# Reading side-chain swaps in a minibinder against a Bacteroidales hydrolase

The target was a gamma-glutamyl-gamma-aminobutyrate hydrolase family protein from Bacteroidales.

Target sequence: MIGGADIHPSYYNEEPIEQLGEVDSLRDVYDIALIRLAAQRNIPMLGICRGEQLINVAFGGTLYQDIPAQHPDTTVRHNQEEPSSVPTHTVHLLQGSAIAQITGQTELFTNTHHHQAVKQAAPGFRITAWTADSIPEAIENINGKPIWGVQFHPEALTMAGDSISARFFHFLVDKAAVSRRGK

Starting binder sequence: MVSRRELRRIERRILRFLDEEAEEIEELGREYAEERGLSEEEKREIIERFKAIAEEHKQEVRQIFGQLYKFA

This is the structural model for those sequences.
Amino acid sequence: MIGGADIHPSYYNEEPIEQLGEVDSLRDVYDIALIRLAAQRNIPMLGICRGEQLINVAFGGTLYQDIPAQHPDTTVRHNQEEPSSVPTHTVHLLQGSAIAQITGQTELFTNTHHHQAVKQAAPGFRITAWTADSIPEAIENINGKPIWGVQFHPEALTMAGDSISARFFHFLVDKAAVSRRGK
Amino acid sequence: MVSRRELRRIERRILRFLDEEAEEIEELGREYAEERGLSEEEKREIIERFKAIAEEHKQEVRQIFGQLYKFA
């Protein structure tokens, strides 16, 4: 997850800028296909970091290719030097969103390990969390599909013992239990 | 509240889904390689990479469920 390859801008109809990092073309092909197949089957899906960005792109959204180059007026860090177990920045949550309901919070203190981010949400999705400099940190489907994404790494915070971050995985499991039972 | 038994059932379903989709995506990859006229070596390299990606996804699922069992 940390230091994962960038997504090539051709997937969102842009020309690469100089600051675009390394791209793993075969991983992008595989993961976009997997996302689309899972969505066709209505399988609950949580994208984490690169996974959130892939979901957005797979459904027609766009990314910042490099936050410093394309959103330079910011004092908020988006790529911390501290371990992923250490939260370093504040994320503000949209009232009524899935992420606000899952956490029971209006703000989260999260880790951050990215230089790309969601720019324009895909059709059928909405942005549900932001940093103070307005960089998106969460998306969710608004058409009843069980698809969510977060830019930070709740799995690393969960491994460090953060119970609020663990709720993301319990939520996904609960959705999978209901969906797969078909009842 | 999800029981430990239900967690194991869900984990098995997810791992099975990943194996099924991995096979489907490999077939799409073979079809793509044939349409592009790639060499047999290039086809093999693509399929080997896809198999590795599928294993990485399964490892991630197992790691997450390992943590969930601690909270069950």

Every structure and effect described here came from computational prediction, not from measurement.

## L7F

With L7F applied, predicted binding to the target was maintained. On the binder's first helix, L7 lay against target V173, and the larger phenylalanine reached target H170 as well. The extra contact brought no clear benefit, so leucine stayed.

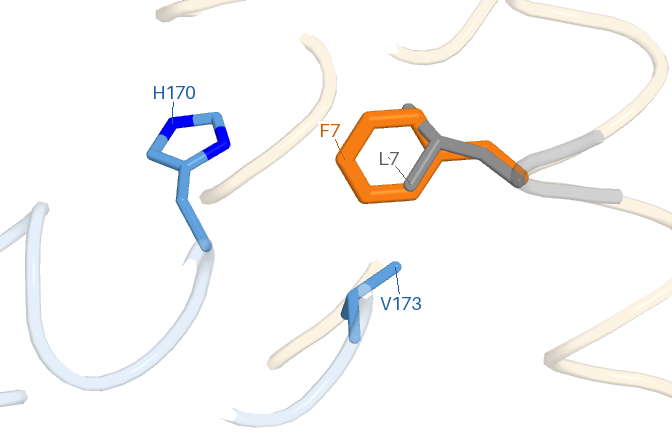
L7F beside target H170 and V173, with the old side chain in gray, the new one in orange and target residues in blue. These views use one predicted model apiece and draw its polar contacts as dashes; the text follows the consensus of the predictions, so the two can differ.

## R13D

R13D left computed binding flat against the best design so far. The first-helix arginine had sat beside another positive side chain, target R180, and aspartate turned that pairing into a salt bridge. The contacts did not explain why better charge matching gave no gain, and the swap was set aside.

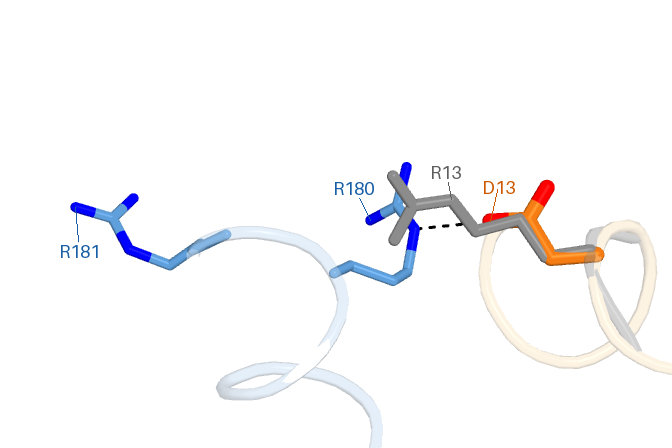
R13D with target R180 and R181.

## E21Y

The predicted binding outlook for E21Y was neutral. In the first helix, E21 had touched target L34 and L37 and formed a salt bridge with target R41. Tyrosine instead rested against target L34, A38 and R41, perhaps trading charge attraction for packing of similar value. The starting design remained in place.

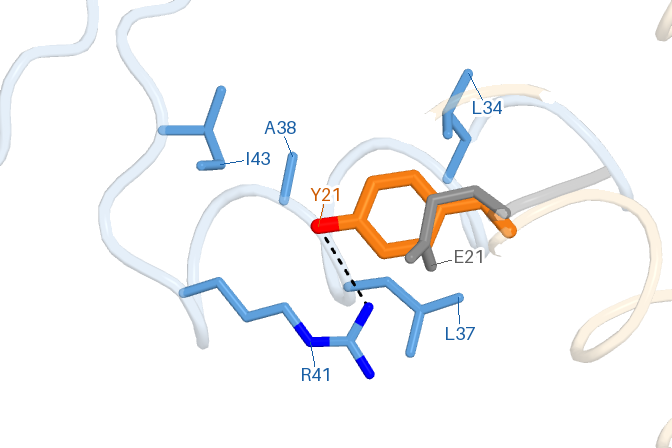
E21Y among target L34, L37, A38, R41 and I43.

## A22Q, I46V and F71Q

Compared with the best design so far, the candidate carrying A22Q, I46V and F71Q showed a gain in predicted affinity. On the first helix, A22 had only grazed target Y30, whereas glutamine was long enough to hydrogen-bond to it. On the second, V46 preserved the contact with target L26, and position 71 stayed peripheral.

Elsewhere, binder I10 and F17 gained contacts with target A176 and L37, respectively, while binder E21 and I64 lost some packing. The hydrogen bond was a plausible contributor, but no swap was tested alone. All three were carried forward.

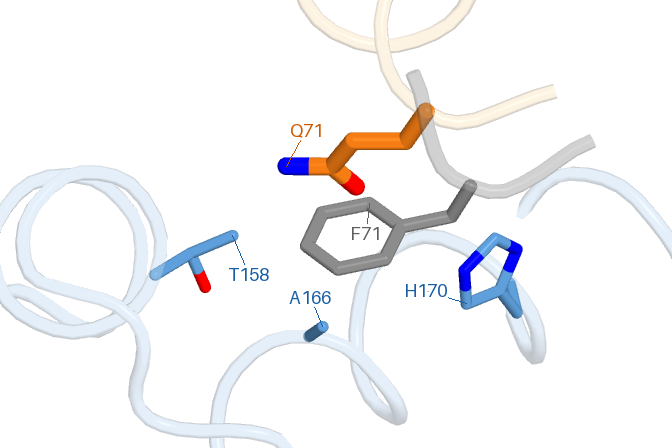
F71Q with target T158, A166 and H170.

## L7A, F17L and Q71E

When L7A, F17L and Q71E came together, modelled binding worsened. The first-helix F17 ring had spanned target L34, L37, A38, R41 and I43, of which leucine reached only I43. Binder A7 no longer met target V173, and binder E71 made no stable contact. Reduced hydrophobic packing was the likely cost, though no single swap could be blamed, and none was kept.

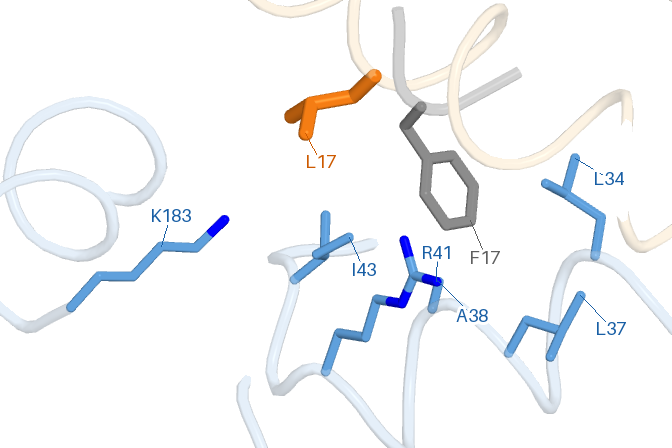
F17L with target L34, L37, A38, R41, I43 and K183.

## H57P

The H57P candidate was predicted to bind far less tightly than the best design so far. From the second helix, H57 had nestled against target M1, Y30 and L34 and hydrogen-bonded to target D31. Proline held none of these contacts, and the binder shifted on the target. Lacking a backbone amide hydrogen, proline may also have disrupted the helix. Histidine stayed.

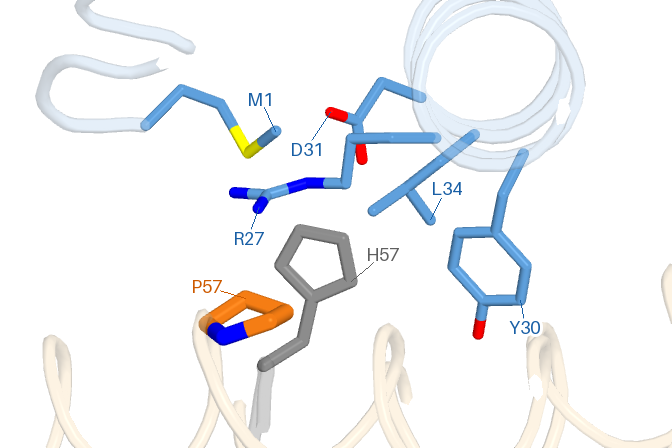
H57P with target M1, R27, Y30, D31 and L34.

## A54G

With A54G applied, binding was expected to be about the same. Alanine and glycine both just brushed target Y30 from the second helix, suggesting that the methyl group contributed little to the interface. The swap was not adopted.

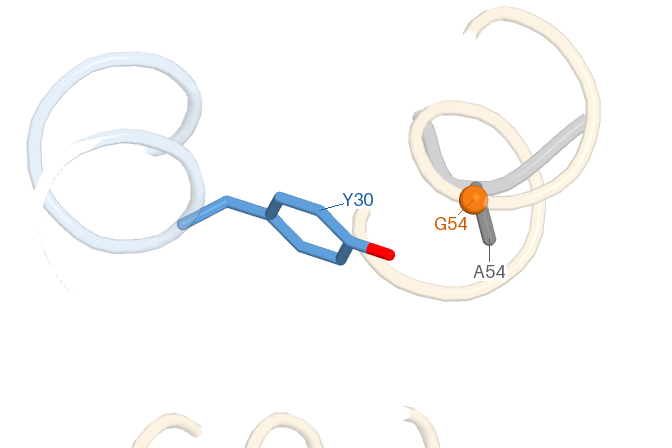
A54G beside target Y30.

## L18S

L18S sent predicted binding down relative to the best design so far. The first-helix leucine had rested on target L34, while the small, polar serine found no lasting partner. Binder I10 and F17 also lost contacts, so L18 may have helped seat its helix, and it was retained.

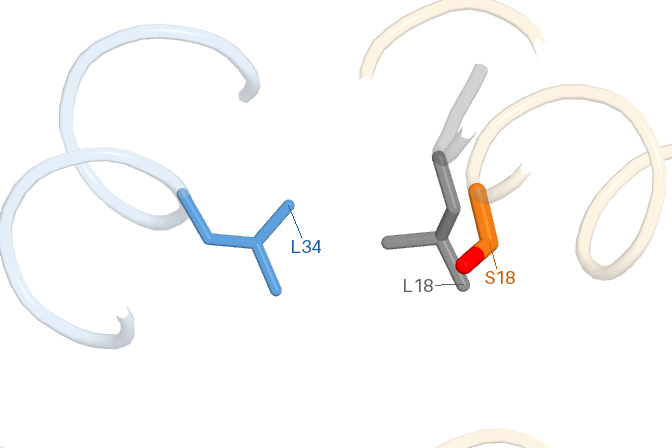
L18S beside target L34.

## E24L, V46F and F50V

For E24L, V46F and F50V together, the computed binding outlook was strongly negative. Beforehand, first-helix E24 had skimmed target L37, while second-helix V46 met target L26 and F50 covered target L26, V29 and Y30. The candidate could not be placed reliably on the target, so its new contacts were unknown. Crowding at position 46 or losing the ring at 50 might have been responsible. All three swaps were dropped.

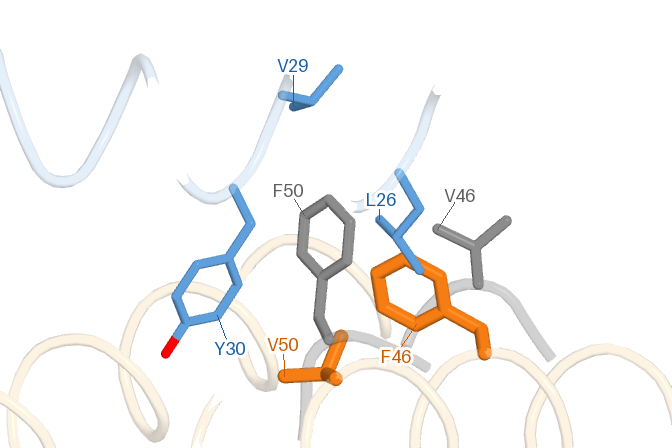
F50V and V46F with target L26, V29 and Y30.

## E24R

Compared with the best design so far, the binder carrying E24R gained predicted affinity. Like glutamate, arginine only grazed target L37, though it also brushed target Q40, and binder E21 now leaned on target R41. These modest changes did not clearly explain the gain, which may have been indirect. R24 was carried forward.

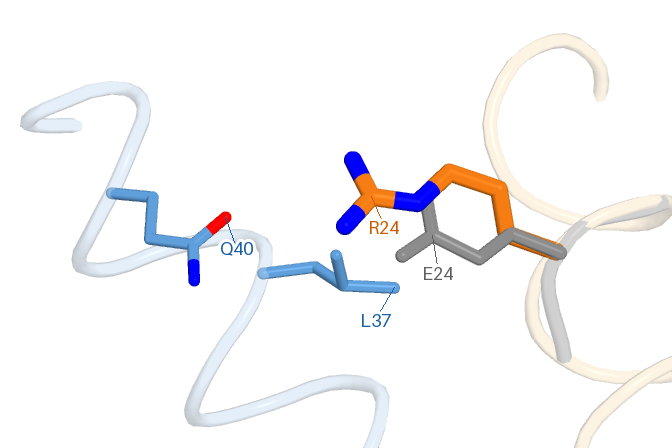
E24R with target L37 and Q40.

## H57Q

The modelled consequence of H57Q was weaker binding. Glutamine still touched target Y30 but lost target M1 and L34, along with the hydrogen bond to target D31. Because glutamine suits helices, this result suggested that histidine's own contacts mattered, beyond any backbone damage from proline. H57 remained.

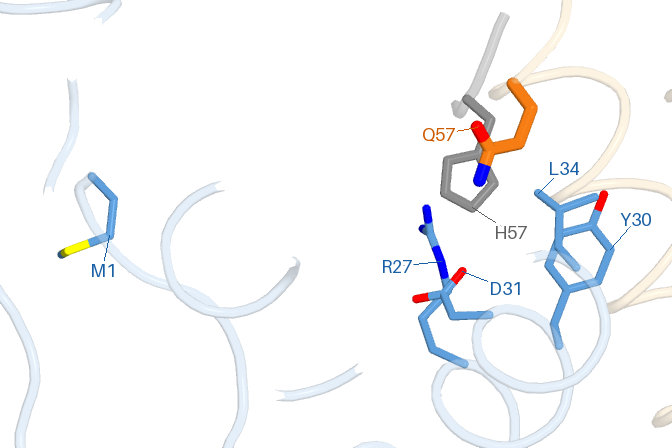
H57Q with target M1, R27, Y30, D31 and L34.

## I25W

The I25W candidate was expected to bind less tightly than the best design so far. First-helix I25 had fitted against target Y30, L34 and L37. Tryptophan kept these, added target A33 and hydrogen-bonded to target Y30. However, binder Q22 lost its own bond to that tyrosine, and target R41 lost its salt bridge with binder E20 and its packing with binder E21. The bulky ring apparently cost its neighbours more than it supplied, and it was not kept.

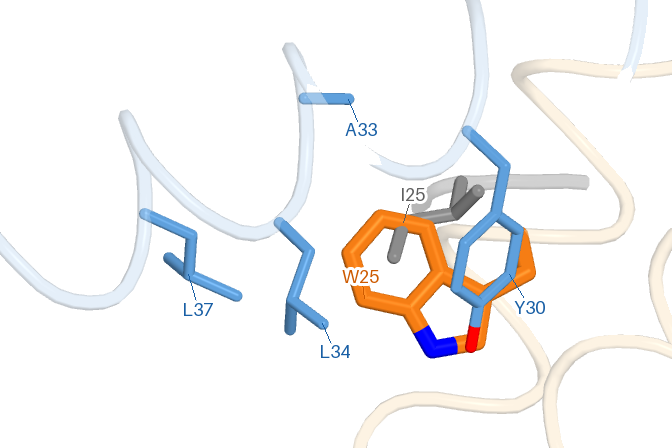
I25W with target Y30, A33, L34 and L37.

## R24M

With R24M applied, predicted binding was reduced. Methionine settled against target L37, which arginine had only skimmed, but gave up the light touch on target Q40. A positive charge may have suited this edge position better than added hydrophobic contact, though the contacts left that unresolved. Arginine stayed.

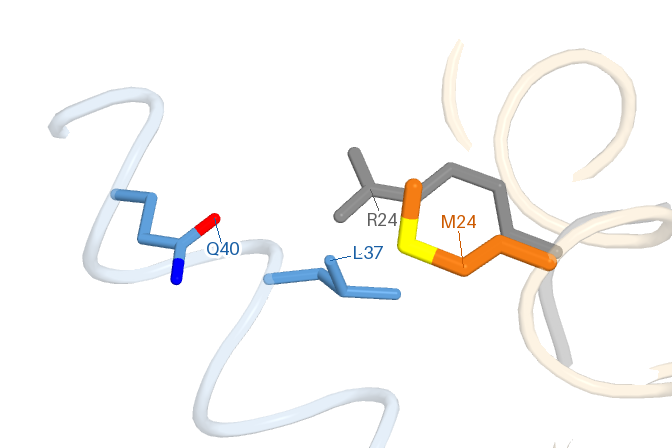
R24M with target L37 and Q40.

## R13D in the updated binder

R13D moved computed binding up against the best design so far. Arginine had lain against target R180, and aspartate again formed a salt bridge with it. Binder E6 also regained a salt bridge with target R181, although binder R12 now sat near the like charge of target R180.

The same swap had been neutral in the starting design, so its value seemed to depend on the swaps adopted since, for reasons the contacts did not settle. D13 was carried forward.

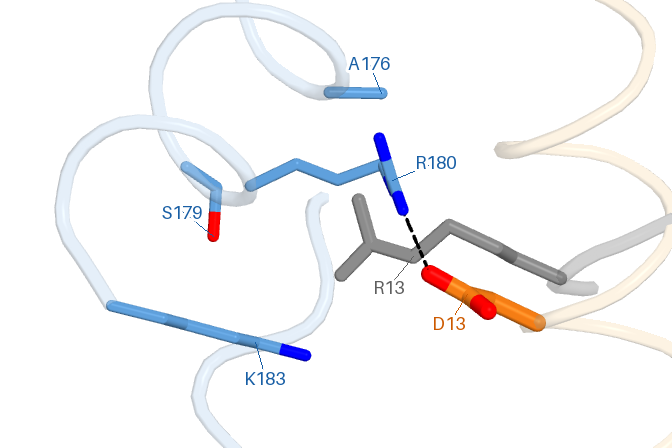
R13D with target A176, S179, R180 and K183.

## Q22N

The predicted binding outlook for Q22N was sharply negative. Asparagine, one methylene shorter than glutamine, still hydrogen-bonded to target Y30. Binder I25 gained target A33, but binder E6, F17 and E21 lost packing against target A177, L37 and R41, respectively. Making the bond with a shorter arm may have pulled the first helix out of position. Q22 was retained.

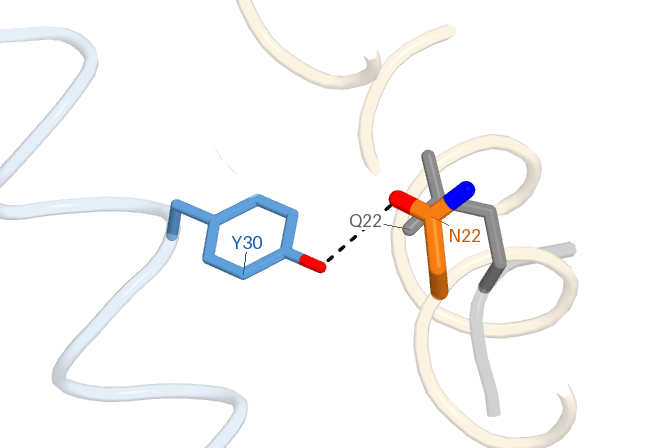
Q22N beside target Y30.

## I25Y

Compared with the best design so far, the I25Y candidate showed a large loss of predicted affinity. Tyrosine kept target Y30 but lost isoleucine's contacts with target L34 and L37. As with tryptophan, binder E20 and E21 lost interactions with target R41, suggesting that large aromatics fitted poorly here. Isoleucine stayed.

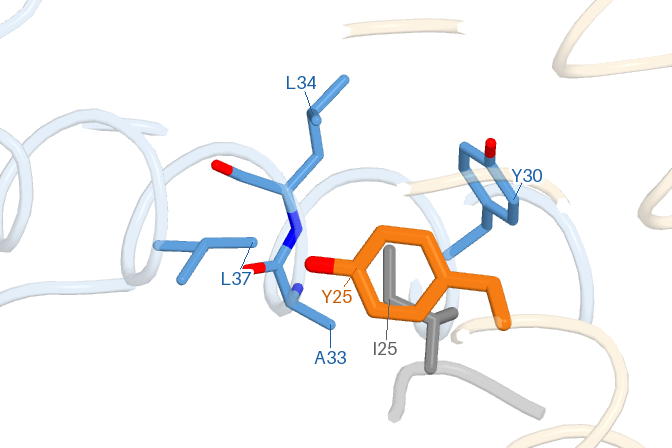
I25Y with target Y30, A33, L34 and L37.

## I10V, A54G and H57K

When I10V, A54G and H57K were combined, modelled binding worsened. On the first helix, valine kept target A176 and A177 but lost target R180, while second-helix G54 remained marginal. Lysine kept target Y30 and L34 and formed a salt bridge with target D31, yet lost target M1 and approached the positive target R27. A54G alone had been neutral earlier, which cast suspicion on the other two swaps without separating them. None was adopted.

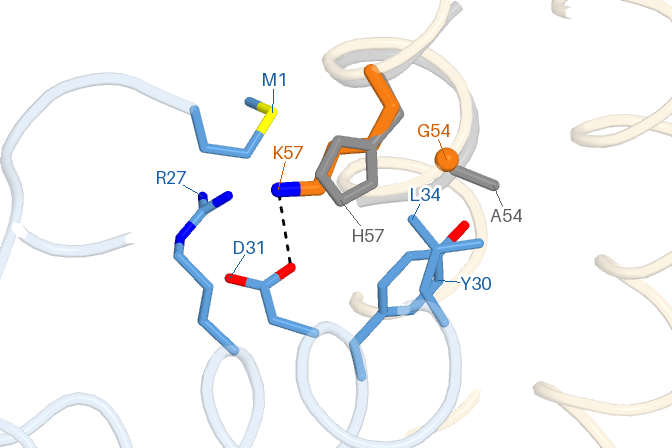
H57K and A54G with target M1, R27, Y30, D31 and L34.

## The design with R13D, A22Q, E24R, I46V and F71Q

The best design overall carried these five swaps. It was predicted to bind far better than the starting binder, and its interface was modelled with confidence.

Final binder sequence: MVSRRELRRIERDILRFLDEEQERIEELGREYAEERGLSEEEKREVIERFKAIAEEHKQEVRQIFGQLYKQA

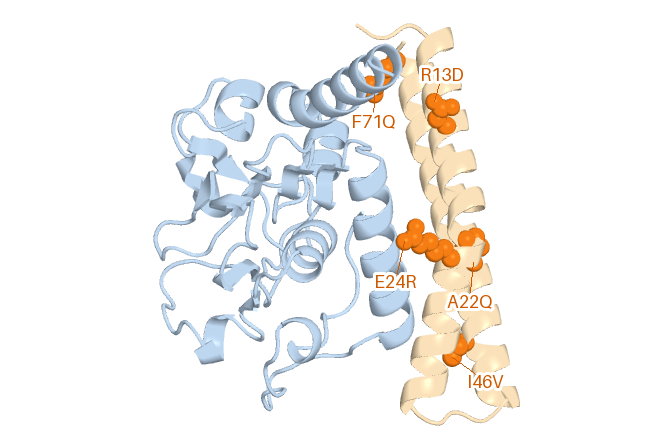
The whole final complex, with the target in pale blue, the binder in pale orange and side chains that differ from the start as orange spheres.

## What this target wanted from a binder

The predictions favored hydrophobic coverage of the target helix bearing L26, Y30, L34 and L37. The binder supplied it with aromatic F17 and F50 and aliphatic L18, I25 and V46, although F17, V46 and F50 were only varied alongside other swaps. Two polar binder residues appeared to need a precise fit: histidine at 57, bonding to target D31, and glutamine at 22, reaching target Y30.

Around that core, the favored design paired binder E6 and D13 with target R181 and R180, binder E20 and E21 with target R41, binder E56 with target R27, and binder R49 with target D24. At binder position 24, arginine was preferred to glutamate or methionine.

The predictions argued against large aromatics at binder position 25, serine at 18, a shorter amide at 22, and proline or glutamine at 57. They also cautioned against judging a swap by its own contacts alone, since an added or preserved contact sometimes came with losses among its neighbours.